Nanobody changes against an anti-sigma factor antagonist

The nanobody covers a surface of the Eubacteriales anti-sigma factor antagonist where an arginine-rich helix lies beside hydrophobic side chains and acidic loops. All structures and outcomes here are computed, and no binding has been measured.

Target: MNVTIEKCGDELIAALAGEIDHHNSKQIREAIDAELERGGYKLLTFDLESVSFMDSSGIGIVLGRYKVVSKRGGRLRIINANRRVERILRMAGIFSIAEYRQRRA

Starting nanobody: QVQLQESGGGLVQAGGSLRLSCKASGISVSTYDFTWYRQAPGKERELVALISIRGRIYTVDSVKGRFTISRDNVQNTVYLEMNNLKPEDTAVYYCNADDLDTRADYWGQGTQVTVSS

Co-folded model of the target and the binder:
């Protein structure tokens, strides 16, 4: 399973897993969007602890969900990316729109 | 011990092509993530392209479609093929090898690429 959704108060947590690409991006988007429709979350968190790689499809998931959440006054957060995924996020400019917490050393 | 040596830089006219090489010794290119970085005068060093140990590739949007990273396990070398070069690509290009598990990383000394208008 490439996505697990958890609700914690005003926070929606999307824990992603594996290599995120066009093979799994539709399933991930649909799962997150279904929950965003159900509630007015103030924070959407992507937990990337189990993510080994992201391509442009994976980046698109993050950007698209940022647009949805920010229009409603919410924020986007990314946690637990490994060094490889962190470098990809930096190349994609994600840190300009998302709060980021570095993985514990 | 571990050394990365970049080569293939030089002066080229806009629209031209270059292939940079990063020859590794003391490590196998097949077991490290490799990243090309570049740094233009007065600017911060920036990521250009990454190839993971599984061969997955990410390339920054500004050079996507023009630059291609690749790995040759037999030659123990990582390449950056640069096409349709522009003056804004002028920079010193650096090769980086990173081991996610040990957090050890290594850098080459860099190779200058100069693109004339």
């Amino acid at each position: 399973m490439n996505v697990t959704i958890e609700k914690c108060g005003d926070e929606l947590i999307a824990a992603l897993a594996g290599e995120i690409d066009h093979h799994n991006s539709k399933q991930i988007r649909e799962a997150i969007d279904a929950e965003l429709e159900r509630g007015g979350y103030k924070l959407l968190t992507f937990d990337l602890e189990s993510v080994s790689f992201m391509d442009s499809s994976g980046i698109g998931i993050v950007l698209g969900r940022y647009k949805v959440v920010s229009k409603r006054g919410g924020r986007l957060r990314i946690i637990n990316a490994n060094r490889r995924v962190e470098r990809i996020l930096r190349m994609a400019g994600i840190f300009s729109i998302a709060e980021y917490r570095q993985r514990r050393a | 011990q571990v050394q990365l040596q970049e080569s293939g830089g030089g002066l080229v006219q806009a629209g031209g092509s270059l292939r940079l090489s990063c020859k590794a010794s003391g490590i196998s290119v097949s077991t490290y993530d490799f990243t090309w970085y570049r740094q233009a005068p007065g600017k911060e060093r920036e990521l250009v392209a990454l190839i993971s140990i599984r061969g997955r590739i990410y390339t920054v949007d500004s050079v996507k479609g023009r630059f291609t990273i690749s790995r040759d396990n037999v030659q123990n070398t990582v390449y950056l093929e640069m096409n349709n070069l522009k003056p804004e690509d002028t920079a010193v290009y650096y090769c980086n090898a990173d081991d996610l598990d040990t957090r050890a990383d290594y850098w080459g000394q860099g190779t200058q690429v100069t693109v004339s208008s």

Numbering runs sequentially along each chain, without an antibody numbering scheme. Each mutant is compared with the parent, the best design so far, and every change is in the nanobody.

What does R103W do in CDR3, where the arginine rests against target R83?

Prediction: The change is expected to reduce affinity. Tryptophan still lies against R83, and nanobody K64 gains a hydrogen bond to target S56, so the contacts leave the decline unexplained.

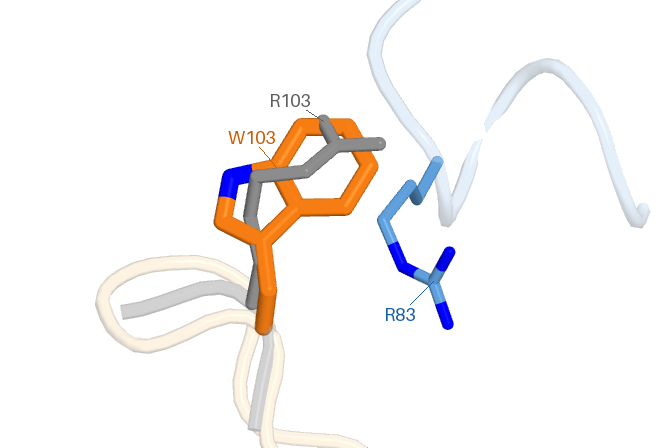
R103W beside target R83, with the old side chain gray, the new one orange and target residues blue. The close-ups each come from a single predicted structure, whose polar contacts are dashed; the text follows the consensus of the predictions, so the two can differ.

What follows from Y58A, which removes a CDR2 ring touching target D55, I59, I88 and M91?

Prediction: This mutant is expected to enhance affinity and becomes the parent. Alanine touches only I88. Nanobody Y37, L50 and R56 gain contacts with target R87, M91 and D55 respectively, while nanobody N96 and D105 lose polar contacts. Removing the ring may let the surfaces settle together differently.

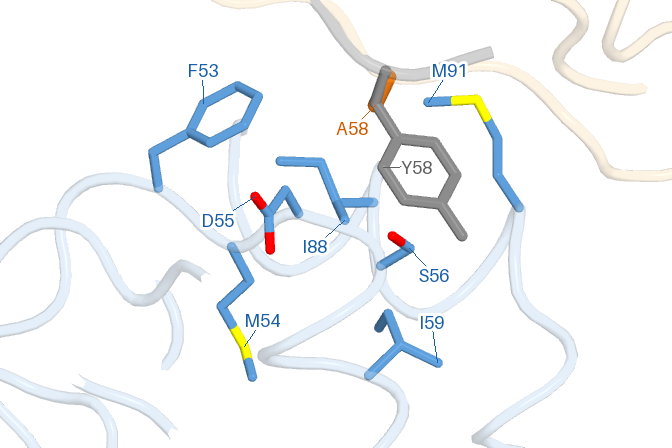
Y58A with target D55, I59, I88 and M91.

How does I57T fare, at a CDR2 position that only grazes target F53?

Prediction: Affinity is expected to stay about the same, and the parent stays. Threonine also grazes F53, though nanobody A58 loses touch with target I88. This marginal position probably contributes little.

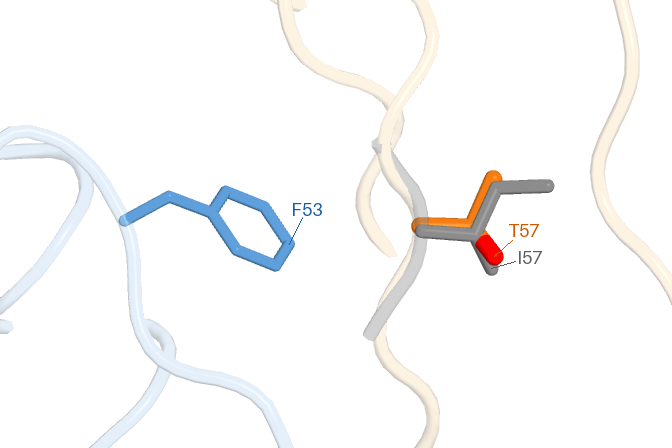
I57T near target F53.

What happens with T35W in CDR1, where threonine scarcely reaches target R87?

Prediction: Tryptophan is expected to reduce affinity sharply. It presses on target R84, R87 and I88, but nanobody L50 shifts off R87 and M91, and L47 off R90. The large ring seems to disrupt existing packing.

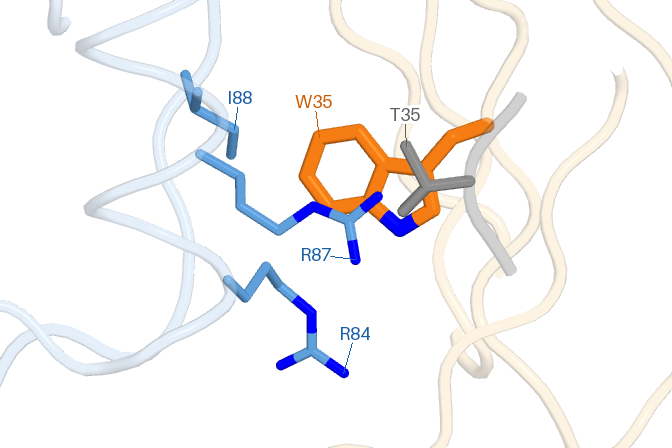
T35W with target R84, R87 and I88.

What about L100A, which shortens a CDR3 leucine lying against target R83 and R84?

Prediction: This is expected to reduce affinity greatly. Alanine hardly reaches either arginine, and new polar contacts with target R87 do not compensate. Leucine probably supplies useful nonpolar cover for the arginines' hydrocarbon stems.

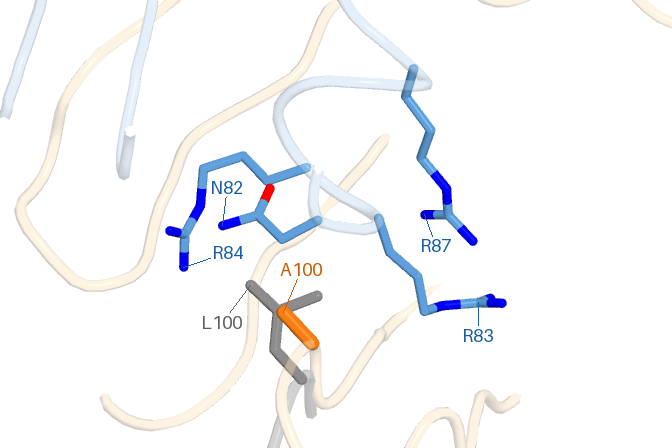
L100A with target R83 and R84.

How do R56N, D98R and D99N act together? In CDR2, R56 pairs with target E19, D21 and D55 and touches F53. In CDR3, D98 pairs with target R83 and R87, and the D99 backbone hydrogen-bonds to R83.

Prediction: The trio is expected to reduce affinity severely, and no reliable complex emerges. Losing complementary charges and placing an arginine among arginines are plausible causes, though they cannot be separated.

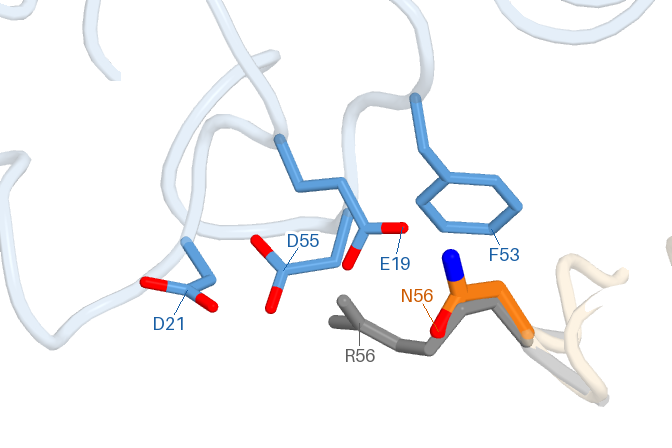
R56N laid onto the parent's pose, with target E19, D21, F53 and D55.

What does D33T do to the design, given that this CDR1 aspartate forms a salt bridge with target R84?

Prediction: Alone, it is expected to reduce affinity steeply, leaving the binding position uncertain. Threonine has no charge to offer R84, which suggests that the salt bridge is an anchor.

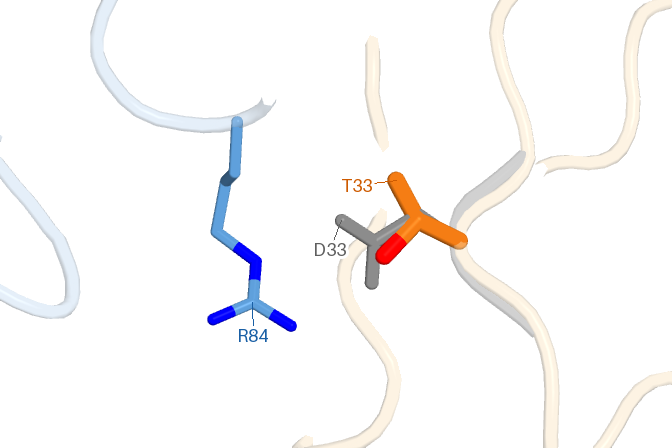
D33T laid onto the parent's pose, with target R84.

What comes of combining S52T, I57T and R103G? Nanobody S52 contacts target F53 and R84, I57 brushes F53, and R103 lies against the similarly charged target R83.

Prediction: The combination is expected to reduce affinity. Both threonines keep the old contacts, while glycine nearly loses R83. Nanobody L50 and A58 slip off target R84 and I88. Looser packing may be responsible, but no single change can be blamed.

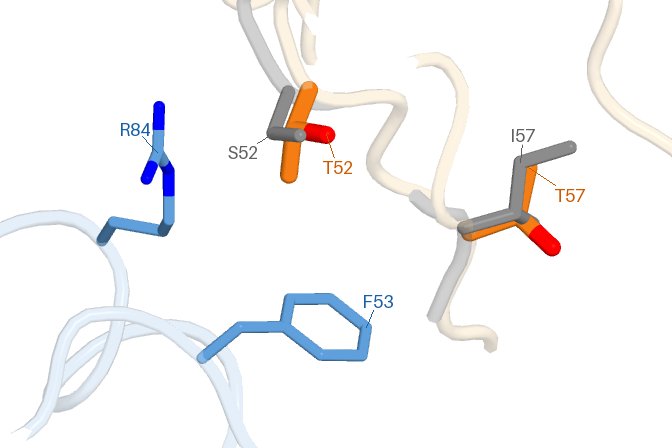
S52T and I57T with target F53 and R84.

How does CDR3 respond to D98E, L100D and A104L? D98 pairs with target R83 and R87, L100 covers R83 and R84, and A104 has no lasting contact.

Prediction: The mutant is expected to reduce affinity drastically and has no dependable placement. Extra negative charge might seem to suit arginines, but lost leucine packing or altered loop geometry could outweigh it.

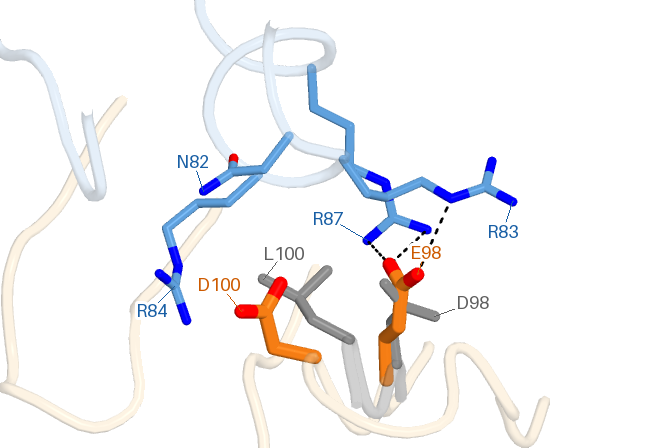
D98E and L100D with target R83, R84 and R87.

What is the effect of D33G, L50A and R54L? D33 pairs with target R84, while in CDR2, L50 touches R84, R87 and M91, and R54 pairs with E19.

Prediction: Together they are expected to reduce affinity heavily, with no trustworthy complex to inspect. Losing the D33 charge could suffice, judging from D33T, so the other changes cannot be assessed.

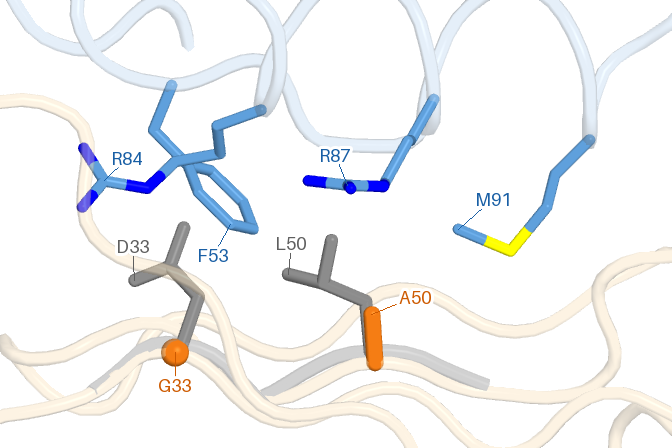
L50A and D33G laid onto the parent's pose, with target F53, R84, R87 and M91.

What does D98E do alone, lengthening the acid that pairs with target R83 and R87?

Prediction: It is expected to reduce affinity greatly, and the nanobody finds no convincing position. Since the charge is preserved, the site probably depends on aspartate's shorter reach.

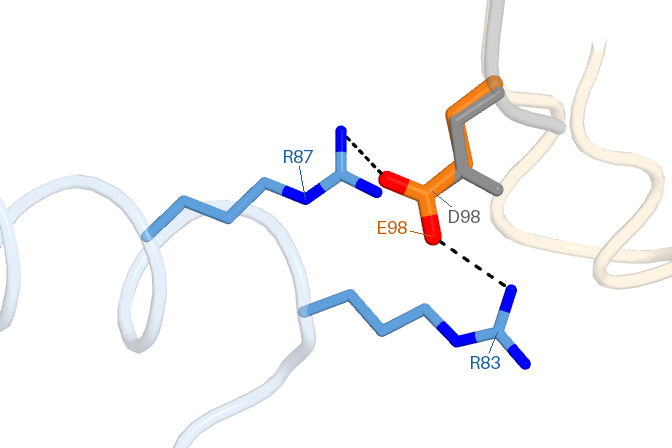
D98E with target R83 and R87.

Where do R54K, A58Q and R103G lead? The old residues respectively pair with target E19, touch I88 and rest against R83.

Prediction: This set is expected to reduce affinity. Glutamine contacts target F53 and I88 and hydrogen-bonds to the M54 backbone. However, lysine only skims E19, glycine only skims R83, and nanobody R56 loses target D55. The lost salt bridges may outweigh the additions.

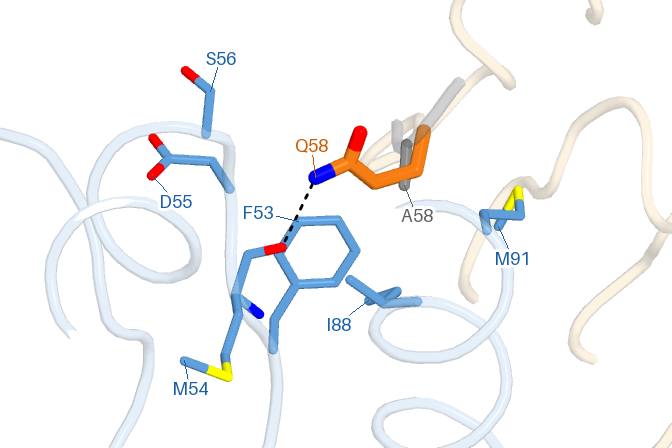
A58Q with target F53, M54 and I88.

What about L50E, D98Y and L100M? L50 contacts target R84, R87 and M91, D98 pairs with R83 and R87, and L100 lies against R83 and R84.

Prediction: These changes are expected to reduce affinity severely, and the complex cannot be modelled reliably. Removing the aspartate and putting a charge beside target M91 could both contribute.

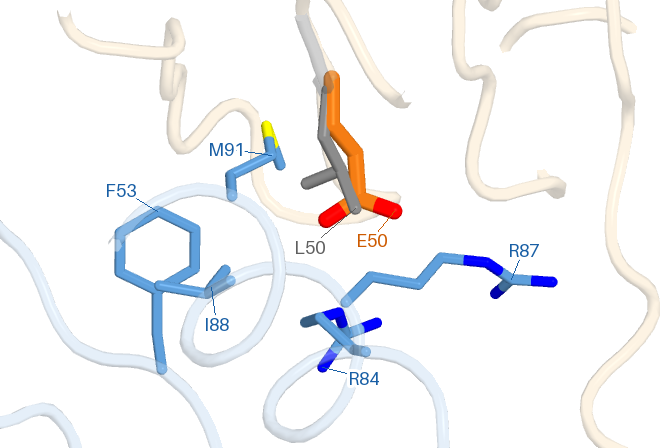
L50E laid onto the parent's pose, with target R84, R87 and M91.

How do S52T, I53D and D105E fare? In CDR2, S52 touches target F53 and R84, and I53 grazes R84. In CDR3, D105 makes no persistent contact.

Prediction: The mutant is expected to enhance affinity, and all three changes pass into the new parent. Threonine keeps serine's contacts, while nanobody D53 and E105 form salt bridges with target R84 and R87 respectively. Nanobody L50, R56 and A58 lose some contacts. Better charge pairing probably explains the gain, though no change is isolated.

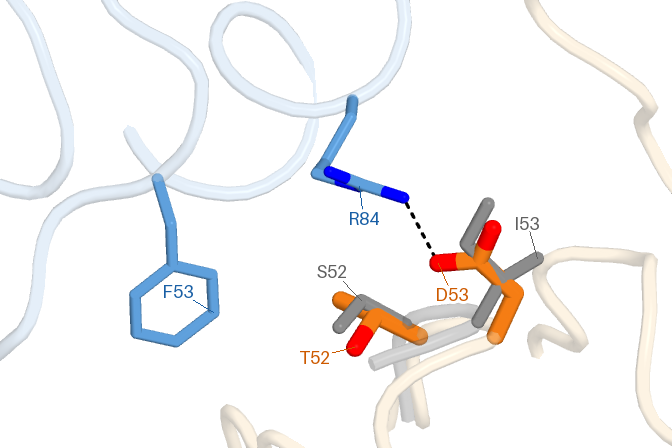
S52T and I53D with target F53 and R84.

What happens with T52S, R56H and D98E? Nanobody T52 touches target F53 and R84, R56 pairs with E19 and touches F53, and D98 pairs with R83 and R87.

Prediction: The result is expected to reduce affinity sharply. Serine loses F53, and histidine replaces the E19 salt bridge with a hydrogen bond. Glutamate keeps both arginine partners, but the nanobody's D99 backbone lets go of R83. As with D98E alone, the longer acid may fit poorly.

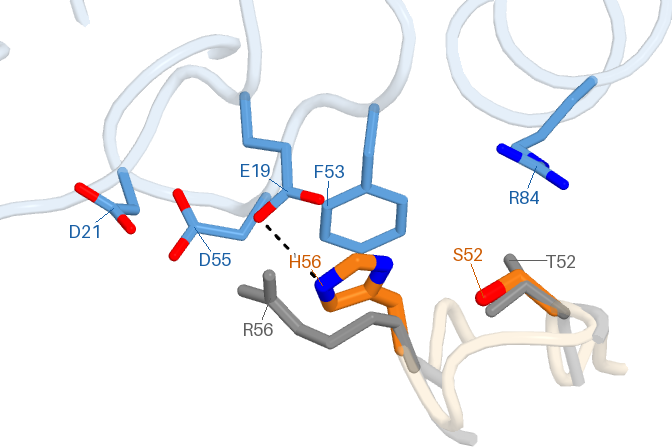
R56H and T52S with target E19, F53 and R84.

What does L100R do where leucine covers target R83 and R84?

Prediction: Arginine is expected to reduce affinity greatly. It contacts target N82 and brings positive charge close to R84, and the nanobody's D99 backbone bond is lost. As with alanine, losing leucine's packing is a likely cost, here compounded by repulsion.

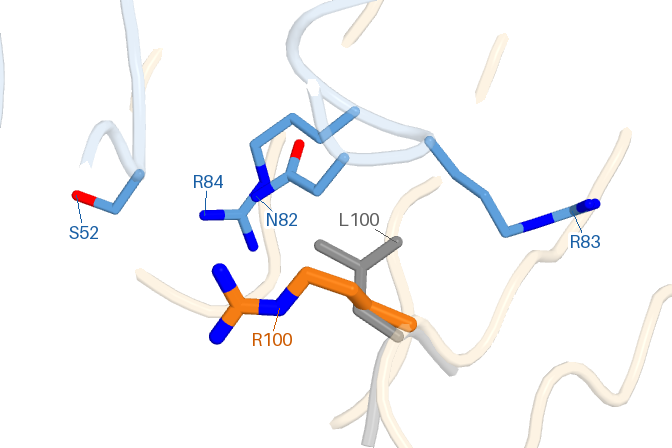
L100R with target N82, R83 and R84.

How does V29I fare, at a CDR1 position with no stable target contact?

Prediction: Isoleucine is expected to enhance affinity and is carried forward. It makes no stable contact either, so the interface does not explain the gain. An effect on loop shape is possible.

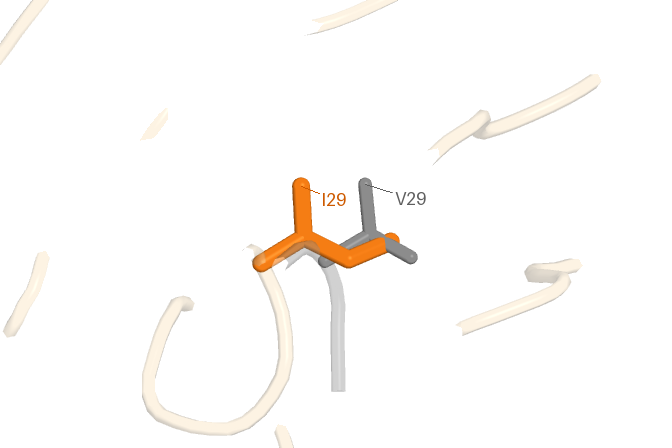
V29I, with no target residue close enough to be drawn.

What follows from N96K in CDR3, where asparagine lightly touches target R87?

Prediction: This is expected to reduce affinity steeply. Lysine approaches target R83 and R87, and nanobody Y37 and D99 lose their hydrogen bonds to these arginines. Charge repulsion is the likely cause.

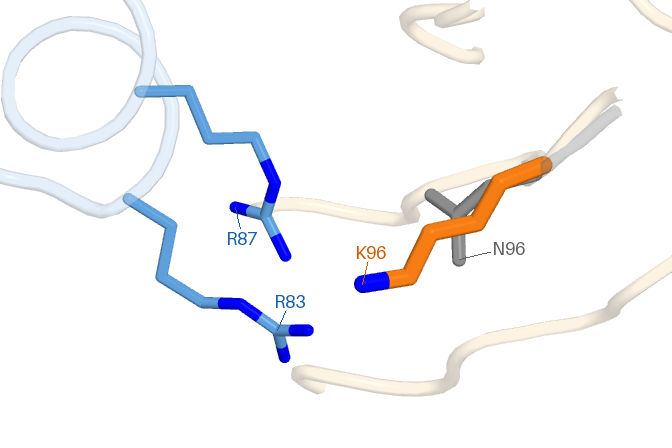
N96K with target R83 and R87.

What does R103G do alone, removing an arginine that lies against target R83?

Prediction: Affinity is expected to remain essentially unchanged, so the parent is kept. Glycine scarcely contacts R83. Lost packing and relieved repulsion may cancel out.

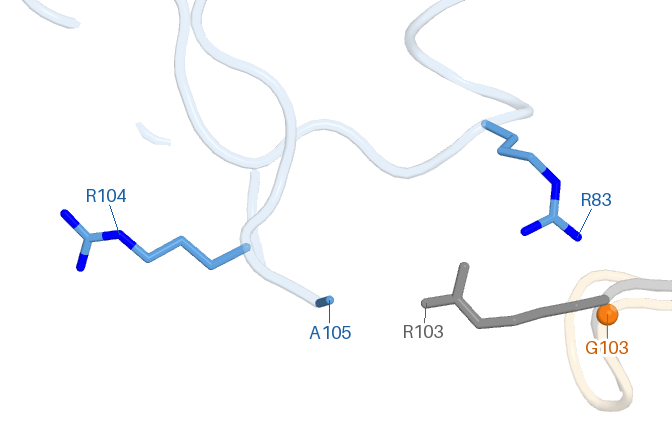
R103G with target R83, R104 and A105.

The best design carries V29I, S52T, I53D, Y58A and D105E. Its interface is modelled with confidence, and it is expected to enhance affinity greatly over the starting nanobody.

Final nanobody: QVQLQESGGGLVQAGGSLRLSCKASGISISTYDFTWYRQAPGKERELVALITDRGRIATVDSVKGRFTISRDNVQNTVYLEMNNLKPEDTAVYYCNADDLDTRAEYWGQGTQVTVSS

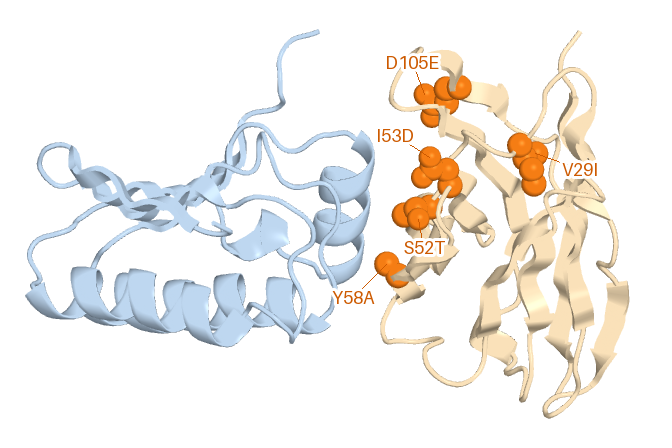
The final complex, with the target pale blue, the nanobody pale orange and side chains that differ from the start as orange spheres.

The predictions favor a binder that meets target R83, R84 and R87 with well-placed acids. Aspartates at nanobody positions 33 and 98 have the clearest support, and D53 and E105 add salt bridges as part of a favorable combination. Nanobody L100 covers the arginine stems, L47 and L50 lie against target R87 and M91, and Y37 hydrogen-bonds to R87. At the target's acidic loop, nanobody R56 pairs with E19 while also touching F53. Alanine is favored over tyrosine at nanobody position 58, and isoleucine over valine at 29.

On the nanobody, the predictions argue against positive charge at 96 or 100, tryptophan at 35 or 103, shortening L100, neutralizing D33, and even lengthening D98 to glutamate.